The starting design is a 90-residue minibinder that sits against a largely helical face of ClpS, the ATP-dependent Clp protease adapter protein from Stanieria.

Target: MSVGTSIIEKSSTSTVRKPAPRYRVLLHNDDFNSMEYVVETLMQTIAGMTQPQAVNIMMEAHTNGVGLVIICTLEHAEFYCETLCNHGLTSTIEPDE

Starting binder: QNKFGGIDLSDLISDKELKDLASYFGINEDEYASLGGGSAYIITIYLIYKKLQDFKKNIKDSKDYKKKLKDYKKYKKIIKRVLKKLKKAR

Predicted structure:
Amino acid sequence: MSVGTSIIEKSSTSTVRKPAPRYRVLLHNDDFNSMEYVVETLMQTIAGMTQPQAVNIMMEAHTNGVGLVIICTLEHAEFYCETLCNHGLTSTIEPDE
Amino acid sequence: QNKFGGIDLSDLISDKELKDLASYFGINEDEYASLGGGSAYIITIYLIYKKLQDFKKNIKDSKDYKKKLKDYKKYKKIIKRVLKKLKKAR
């Protein structure tokens, strides 16, 4: 087990290699916010996200507990996750493999 | 048509079957019209899927039970395929 001491990494106790460069941004089920608000927030946060895409993600979270928002770099994933959470949604990130 | 779930479902489920299922589960597509017709359609499909997952709790007629169970498996499979297509249409 090794730690990346010169680079800020969220999983410093991970394997010898750094995490993969891609991360999944996840949206979790939300029974408190309206569908309209969730859709609008996704479209405002994720550049290029269309309304059908946002609806699909929201409904995936509603039916399965979690929906995949986007796969991107760690820096972008952290920004998106933080922004979604600041708007009252529940979001997490995880390595894409 | 890609904007609001522009997916042709006619070879998987008829509009009549979809509307009948939505009505059976008390799902009113018009409640979601503010998101656009394509989005309301997709939301309705997801809600039917959710109701189908709770299928056993909603069946009261034993004569229709076997038919409804067959339809449950059919529609769940169809709806999962639709949802997979929507994920690809990012």

The binder's second helix meets target Met35, Glu36 and Gln51. Its third lies across target Met35, Val55, Asn56, Met59 and Thr63, and its C-terminal end reaches target Glu60 and Gln53. All structures and binding outcomes here are computed predictions, not measurements. Each mutant carries replacements in the baseline, the best binder so far.

## Position 2

Binder Asn2, in a loop, has no lasting target contact. Does p.Asn2Tyr strengthen, weaken or preserve binding?

It preserves it, by this prediction, and the baseline stays. Tyr2 is equally unengaged, although binder Phe4 now meets target Asn56 and binder Ile42 meets target Pro52.

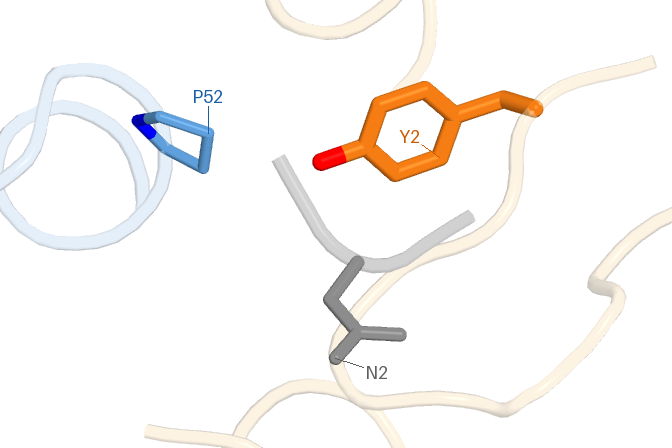
An overlay shows p.Asn2Tyr near target Pro52, with the old side chain gray, the new one orange and the target blue. In every panel, a dashed line is a polar contact in that particular model; some don't hold up in repeat predictions, and the text doesn't count them.

## Position 35

Binder Leu35, in helix 2, rests on target Glu36 and hydrogen-bonds through its backbone to Gln51. Is p.Leu35Phe tolerated without loss of affinity?

Yes, and predicted affinity even improves, making this the baseline. The ring contacts target Met35, Glu36, Val39, Gln51 and Val55, probably filling this partly hydrophobic patch more fully. Binder Ser39 gains a hydrogen bond to target Gln51, and binder Ile42 reaches target Pro52.

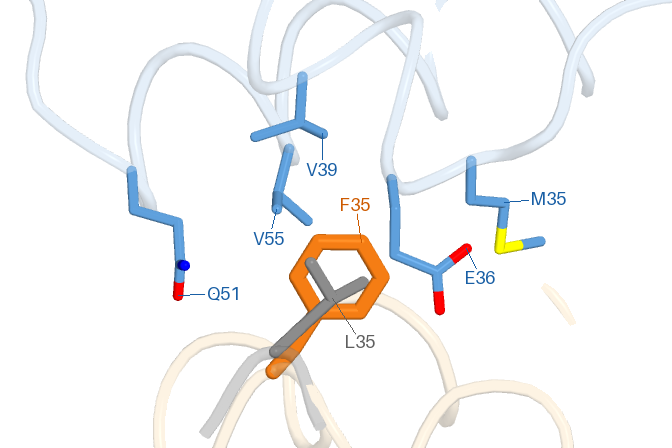
Target Met35, Glu36, Val39, Gln51 and Val55 appear with p.Leu35Phe.

## Positions 2 and 47

Binder Leu47, in helix 3, touches target Met59, while binder Asn2 has no steady partner. Would p.Asn2Leu with p.Leu47Tyr be a gain or a loss?

A predicted gain, and both carry forward. Tyr47 contacts target His62 as well as Met59, though binder Ser34 loses its hydrogen bond to target Glu36. The ring's reach may help, but neither replacement is tested alone.

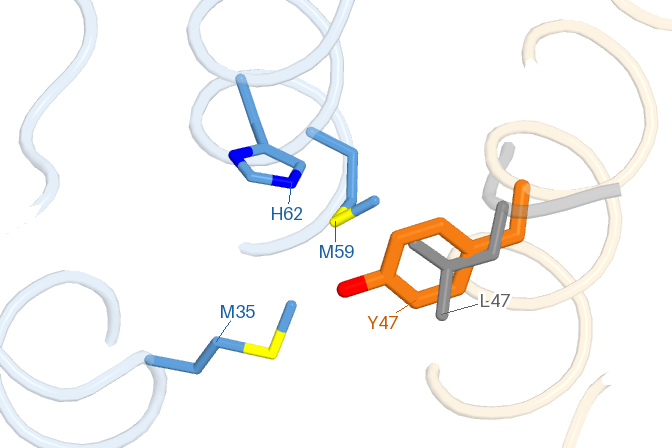
Target Met35, Met59 and His62 appear with p.Leu47Tyr.

## Positions 39 and 86

Binder Ser39, in helix 3, hydrogen-bonds to target Gln51 and touches Val55. The backbone of binder Leu86, in helix 4, hydrogen-bonds to target Asn56. Should p.Ser39Ile with p.Leu86Ile be avoided?

Yes, predicted binding drops sharply. No reliable complex emerges, and this mutant alone cannot apportion the loss.

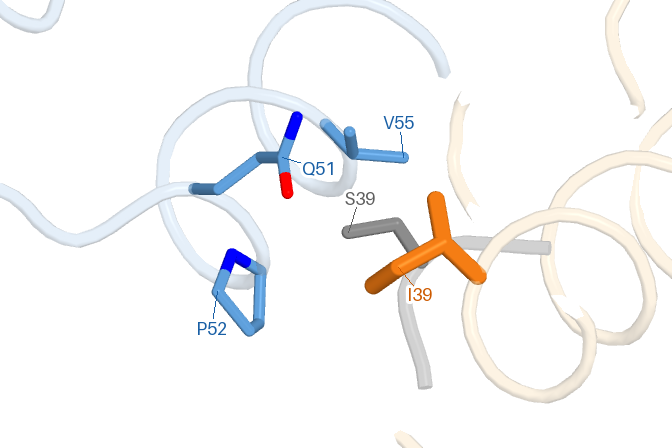
Target Gln51, Pro52 and Val55 appear with p.Ser39Ile.

## Position 39

Binder Ser39 lies against target Gln51 and Val55. Would p.Ser39Ile alone leave binding unaffected?

No, predicted binding falls steeply. The binder cannot be placed with confidence, so this replacement is sufficient for a large loss. Plausibly the site suits a small polar group better than a branched hydrocarbon.

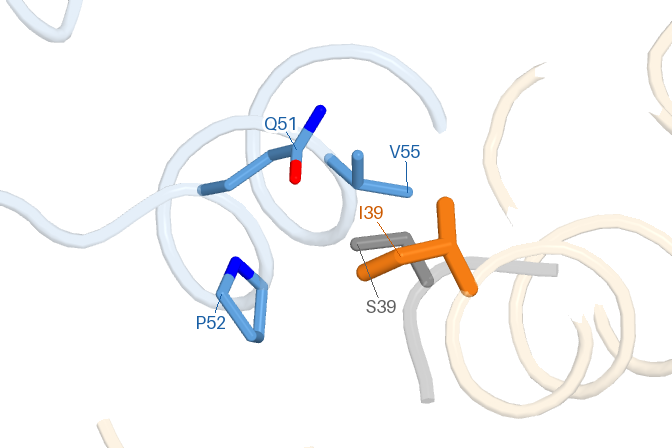
The single replacement p.Ser39Ile is drawn with target Gln51, Pro52 and Val55.

## Position 42

Binder Ile42, in helix 3, nestles against target Pro52, Val55 and Asn56. What does p.Ile42Val mean for binding?

Reduced binding is predicted. Valine holds none of these contacts steadily, probably because it is one carbon short.

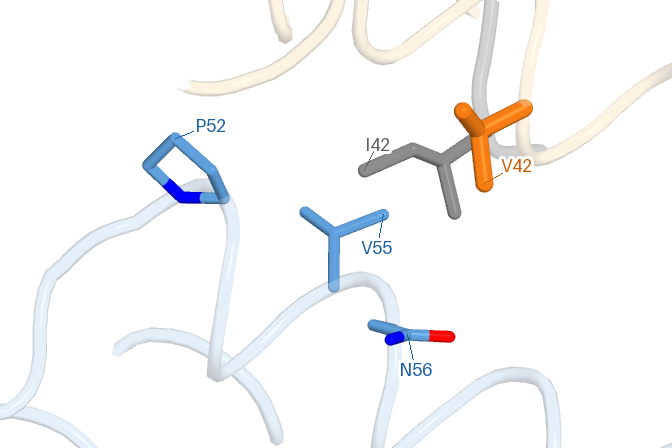
Target Pro52, Val55 and Asn56 appear with p.Ile42Val.

## Isoleucine at 86

Binder Leu86 makes its backbone hydrogen bond to target Asn56. Does p.Leu86Ile alone strengthen, weaken or preserve binding?

It weakens it, by this prediction. Ile86 only grazes Asn56. Branching next to the backbone suits helices less well and may shift the bonding group.

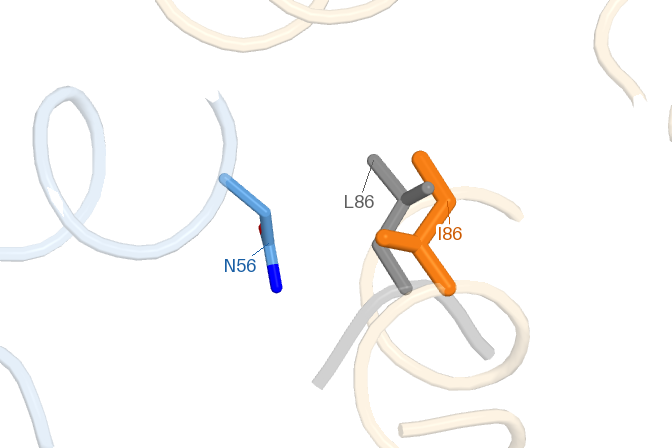
Target Asn56 appears with p.Leu86Ile.

## Asparagine at 86

Given that same bond from binder Leu86 to target Asn56, is p.Leu86Asn tolerated?

No, much predicted affinity is lost. The binder sits differently, with Asn86 making no lasting contact. Asparagine, like isoleucine, favors helices less than leucine does, so local backbone shape may explain both results.

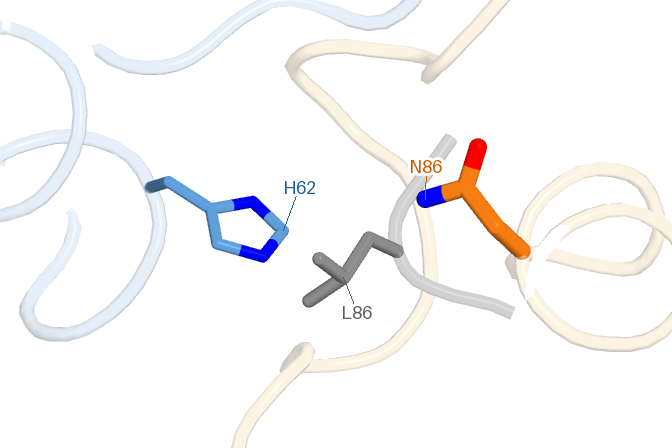
An overlay shows p.Leu86Asn with target His62.

## Positions 28, 53 and 59

Binder Asn28, in a loop, and binder Gln53 and Ile59, in helix 3, lack steady target contacts. Would p.Asn28Asp, p.Gln53Lys and p.Ile59Leu together be a gain or a loss?

A large predicted loss. The bound arrangement becomes uncertain, and the contacts do not explain why.

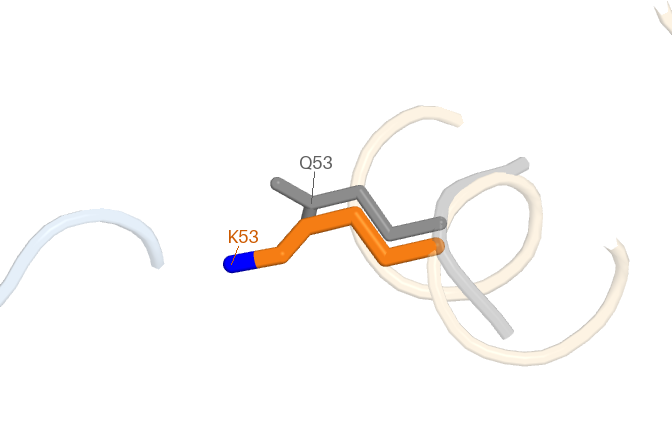
Here p.Gln53Lys is overlaid on the baseline's pose, with no target residue close enough to draw.

## Positions 80 and 81

Binder Lys80 and Arg81, in helix 4, have no regular target partners. Should p.Lys80Asp with p.Arg81Lys be avoided?

No, the pair boosts predicted binding and joins the baseline. Neither new residue engages the target, so contacts leave the gain unexplained. Less charge repulsion within this lysine-rich helix is one possibility.

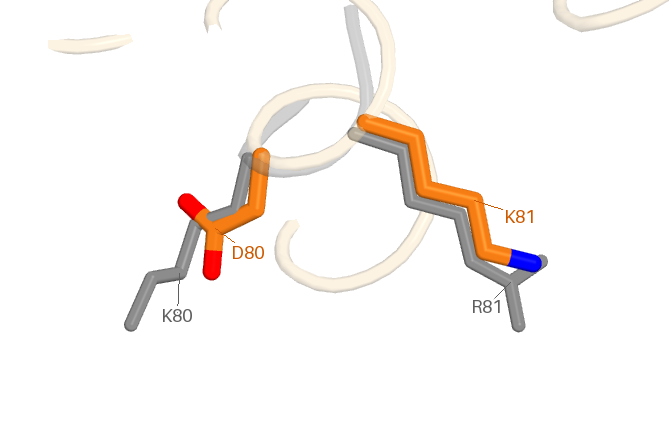
Both p.Lys80Asp and p.Arg81Lys are shown, with no target residue in range.

## Positions 66 and 86

In helix 4, binder Lys66 has no steady target contact, while Leu86 bonds to target Asn56. Would p.Lys66Asp with p.Leu86Ile leave binding unaffected?

No, predicted binding drops greatly. Asp66 stays unengaged and Ile86 again only brushes Asn56. This fits the earlier isoleucine result, though the charge reversal may contribute.

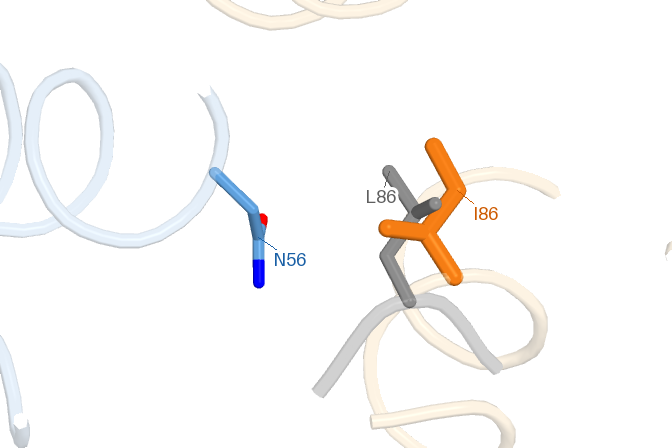
The replacement p.Leu86Ile is drawn beside target Asn56.

## Positions 28 and 39

Binder Asn28 lacks a steady partner, whereas Ser39 meets target Gln51 and Val55. What follows from p.Asn28Asp with p.Ser39Ile?

Greatly reduced binding is predicted. Ile39 lies against target Gln51, Pro52 and Val55 without the hydrogen bond. Binder Phe35 loses target Gln51, while binder Arg90 gains target Ile57. Extra packing apparently cannot substitute for serine's fit.

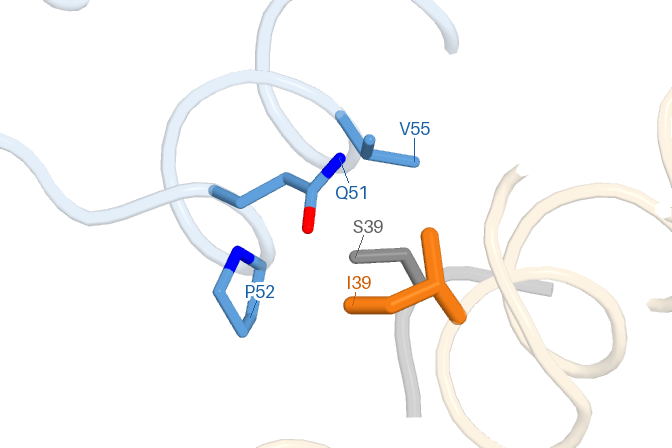
Here p.Ser39Ile is shown with target Gln51, Pro52 and Val55.

## Position 42 revisited

In the present baseline, binder Ile42 still touches target Pro52, Val55 and Asn56. Does p.Ile42Val now strengthen, weaken or preserve binding?

It weakens it greatly, by this prediction. Valine keeps only Val55, again suggesting insufficient reach. Binder Phe35 loses target Gln51, although binder Tyr47 and Arg90 pick up target His62 and Ile57, respectively.

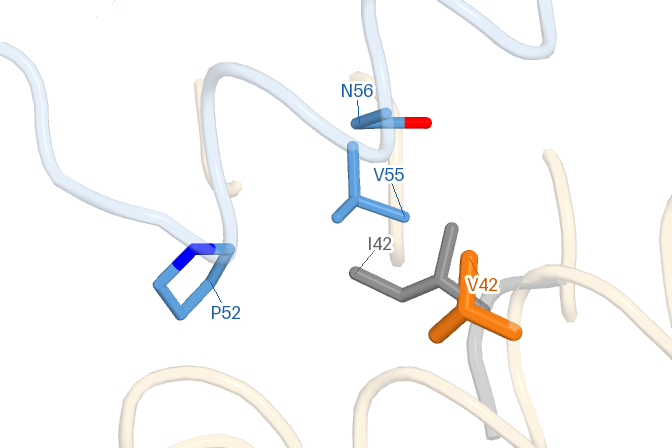
The replacement p.Ile42Val is drawn with target Pro52, Val55 and Asn56.

## Positions 35, 46 and 47

Binder Phe35 covers the patch around target Val39. Binder Tyr46 hydrogen-bonds to target Asn56 and touches Met59, Glu60 and Thr63, and binder Tyr47 shares Met59. Are p.Phe35Met, p.Tyr46Asn and p.Tyr47Leu tolerated together?

No, predicted affinity falls heavily. No dependable complex is found. Removing three rings probably strips away much packing surface, but their separate costs are unknown.

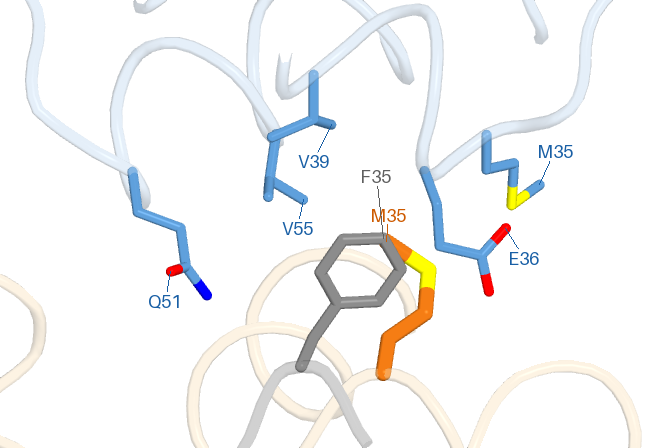
Binder p.Phe35Met appears with target Met35, Glu36, Val39, Gln51 and Val55.

## Positions 35 and 87

Binder Phe35 occupies that same patch, while Lys87, in helix 4, skims target Asn56, Glu60 and Asn64. Would p.Phe35Asn with p.Lys87Tyr be a gain or a loss?

A large predicted loss, with no trustworthy placement. Small, polar asparagine seems ill suited to the target's methionine and valines, though Tyr87 may share responsibility.

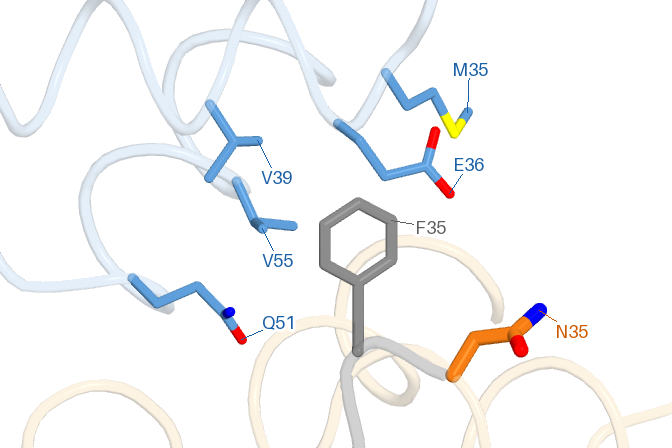
An overlay shows p.Phe35Asn with target Met35, Glu36, Val39, Gln51 and Val55.

## Positions 34, 38 and 64

Binder Ser34, in helix 2, grazes target Glu36. Binder Gly38, in helix 3, and Asp64, in a loop, lack steady contacts. Should the combination of p.Ser34Lys, p.Gly38Ala and p.Asp64Asn be avoided?

No, it improves predicted binding and becomes the baseline. Lys34 forms a salt bridge with target Glu36, Ala38 rests on target Pro52, and binder Asn64 remains unengaged. Binder Phe4 also gains target Gln53 and Asn56. Charge pairing and the added methyl group may both help, but neither is isolated.

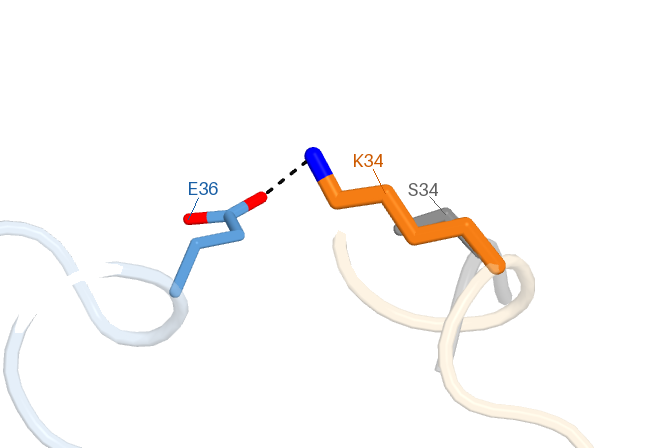
Target Glu36 appears with p.Ser34Lys.

## Positions 39 and 49

Binder Ser39 engages target Gln51 and Val55, while binder Tyr49, also in helix 3, brushes target Thr63 and Asn64. Would p.Ser39Thr with p.Tyr49Phe leave binding unaffected?

No, predicted binding drops sharply. Thr39 keeps both the hydrogen bond and the packing, and Phe49 still brushes target Asn64, so contacts explain little. Threonine's branching or the lost tyrosine hydroxyl could matter.

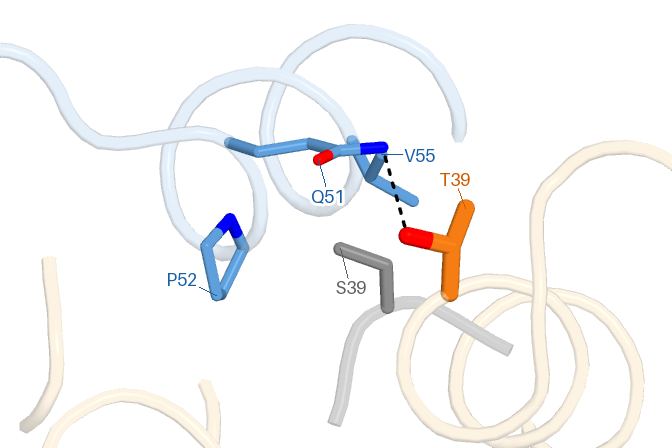
Target Gln51, Pro52 and Val55 appear with p.Ser39Thr.

## Positions 4 and 46

Binder Phe4, in a loop, covers target Pro52, Gln53 and Asn56. Binder Tyr46 hydrogen-bonds to target Asn56 and touches Met59, Glu60 and Thr63. What is the consequence of p.Phe4Leu with p.Tyr46Phe?

Much reduced binding is predicted. Leu4 keeps the same partners, but Phe46 lacks the hydrogen bond and lies against target Met35, Met59 and His62, while neighboring contacts rearrange. The hydroxyl may anchor the ring, although Leu4 could also contribute to the loss.

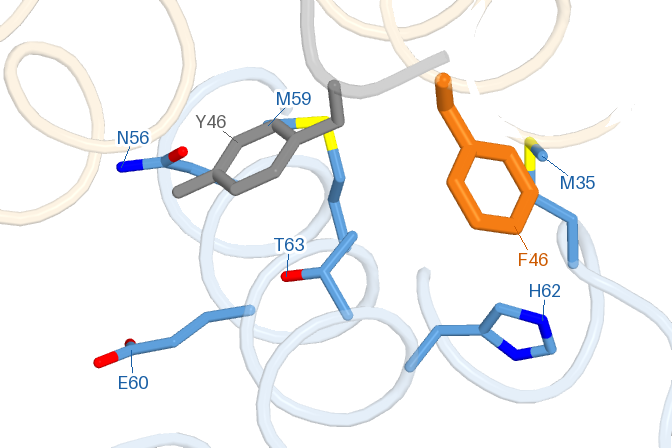
Target Met35, Asn56, Met59, Glu60, His62 and Thr63 appear with p.Tyr46Phe.

## Positions 35 and 38

Binder Phe35 contacts target Met35, Glu36, Val39 and Gln51, and binder Ala38 touches target Pro52. Does p.Phe35Gln with p.Ala38Arg strengthen, weaken or preserve binding?

It weakens it greatly, by this prediction. The binder's position is left unresolved. Lost aromatic packing, crowding by arginine, or both may be responsible.

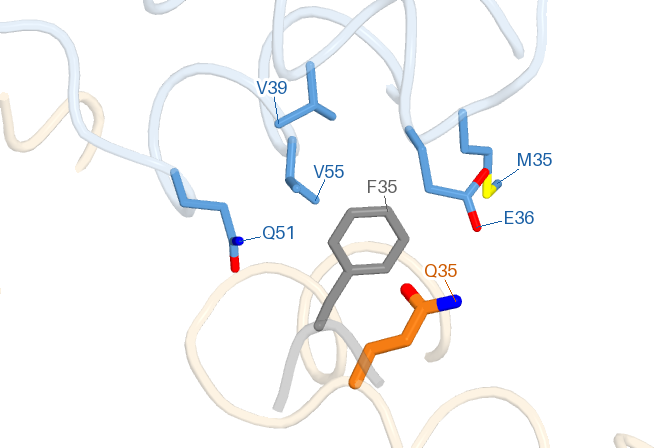
An overlay shows p.Phe35Gln with target Met35, Glu36, Val39, Gln51 and Val55.

## What the predictions favor

The best design carries p.Asn2Leu, p.Ser34Lys, p.Leu35Phe, p.Gly38Ala, p.Leu47Tyr, p.Asp64Asn, p.Lys80Asp and p.Arg81Lys. Its interface is modelled with confidence, and its predicted binding is far better than the starting design's.

Final binder: QLKFGGIDLSDLISDKELKDLASYFGINEDEYAKFGGASAYIITIYYIYKKLQDFKKNIKDSKNYKKKLKDYKKYKKIIDKVLKKLKKAR

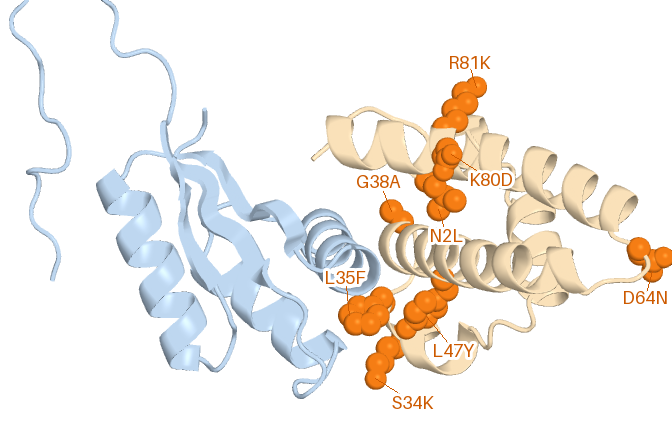
The final complex shows the target in pale blue and the binder in pale orange, with changed side chains as orange spheres.

The predictions favor phenylalanine at binder position 35 for the patch around target Met35 and Val39, and a small serine at 39 bonding to target Gln51. Binder isoleucines 42 and 43 cover target Val55 and its neighbors. Target Asn56 takes hydrogen bonds from binder Tyr46 and the backbone of binder Leu86. With support only from combined replacements, the predictions also favor binder Lys34 opposite target Glu36, binder Ala38 against target Pro52, and binder Tyr47 on target Met59.

They argue against isoleucine at binder position 39, valine at 42, and isoleucine or asparagine at 86. Less directly, they warn against threonine at 39, removing the ring at 35 and losing the hydroxyl at 46.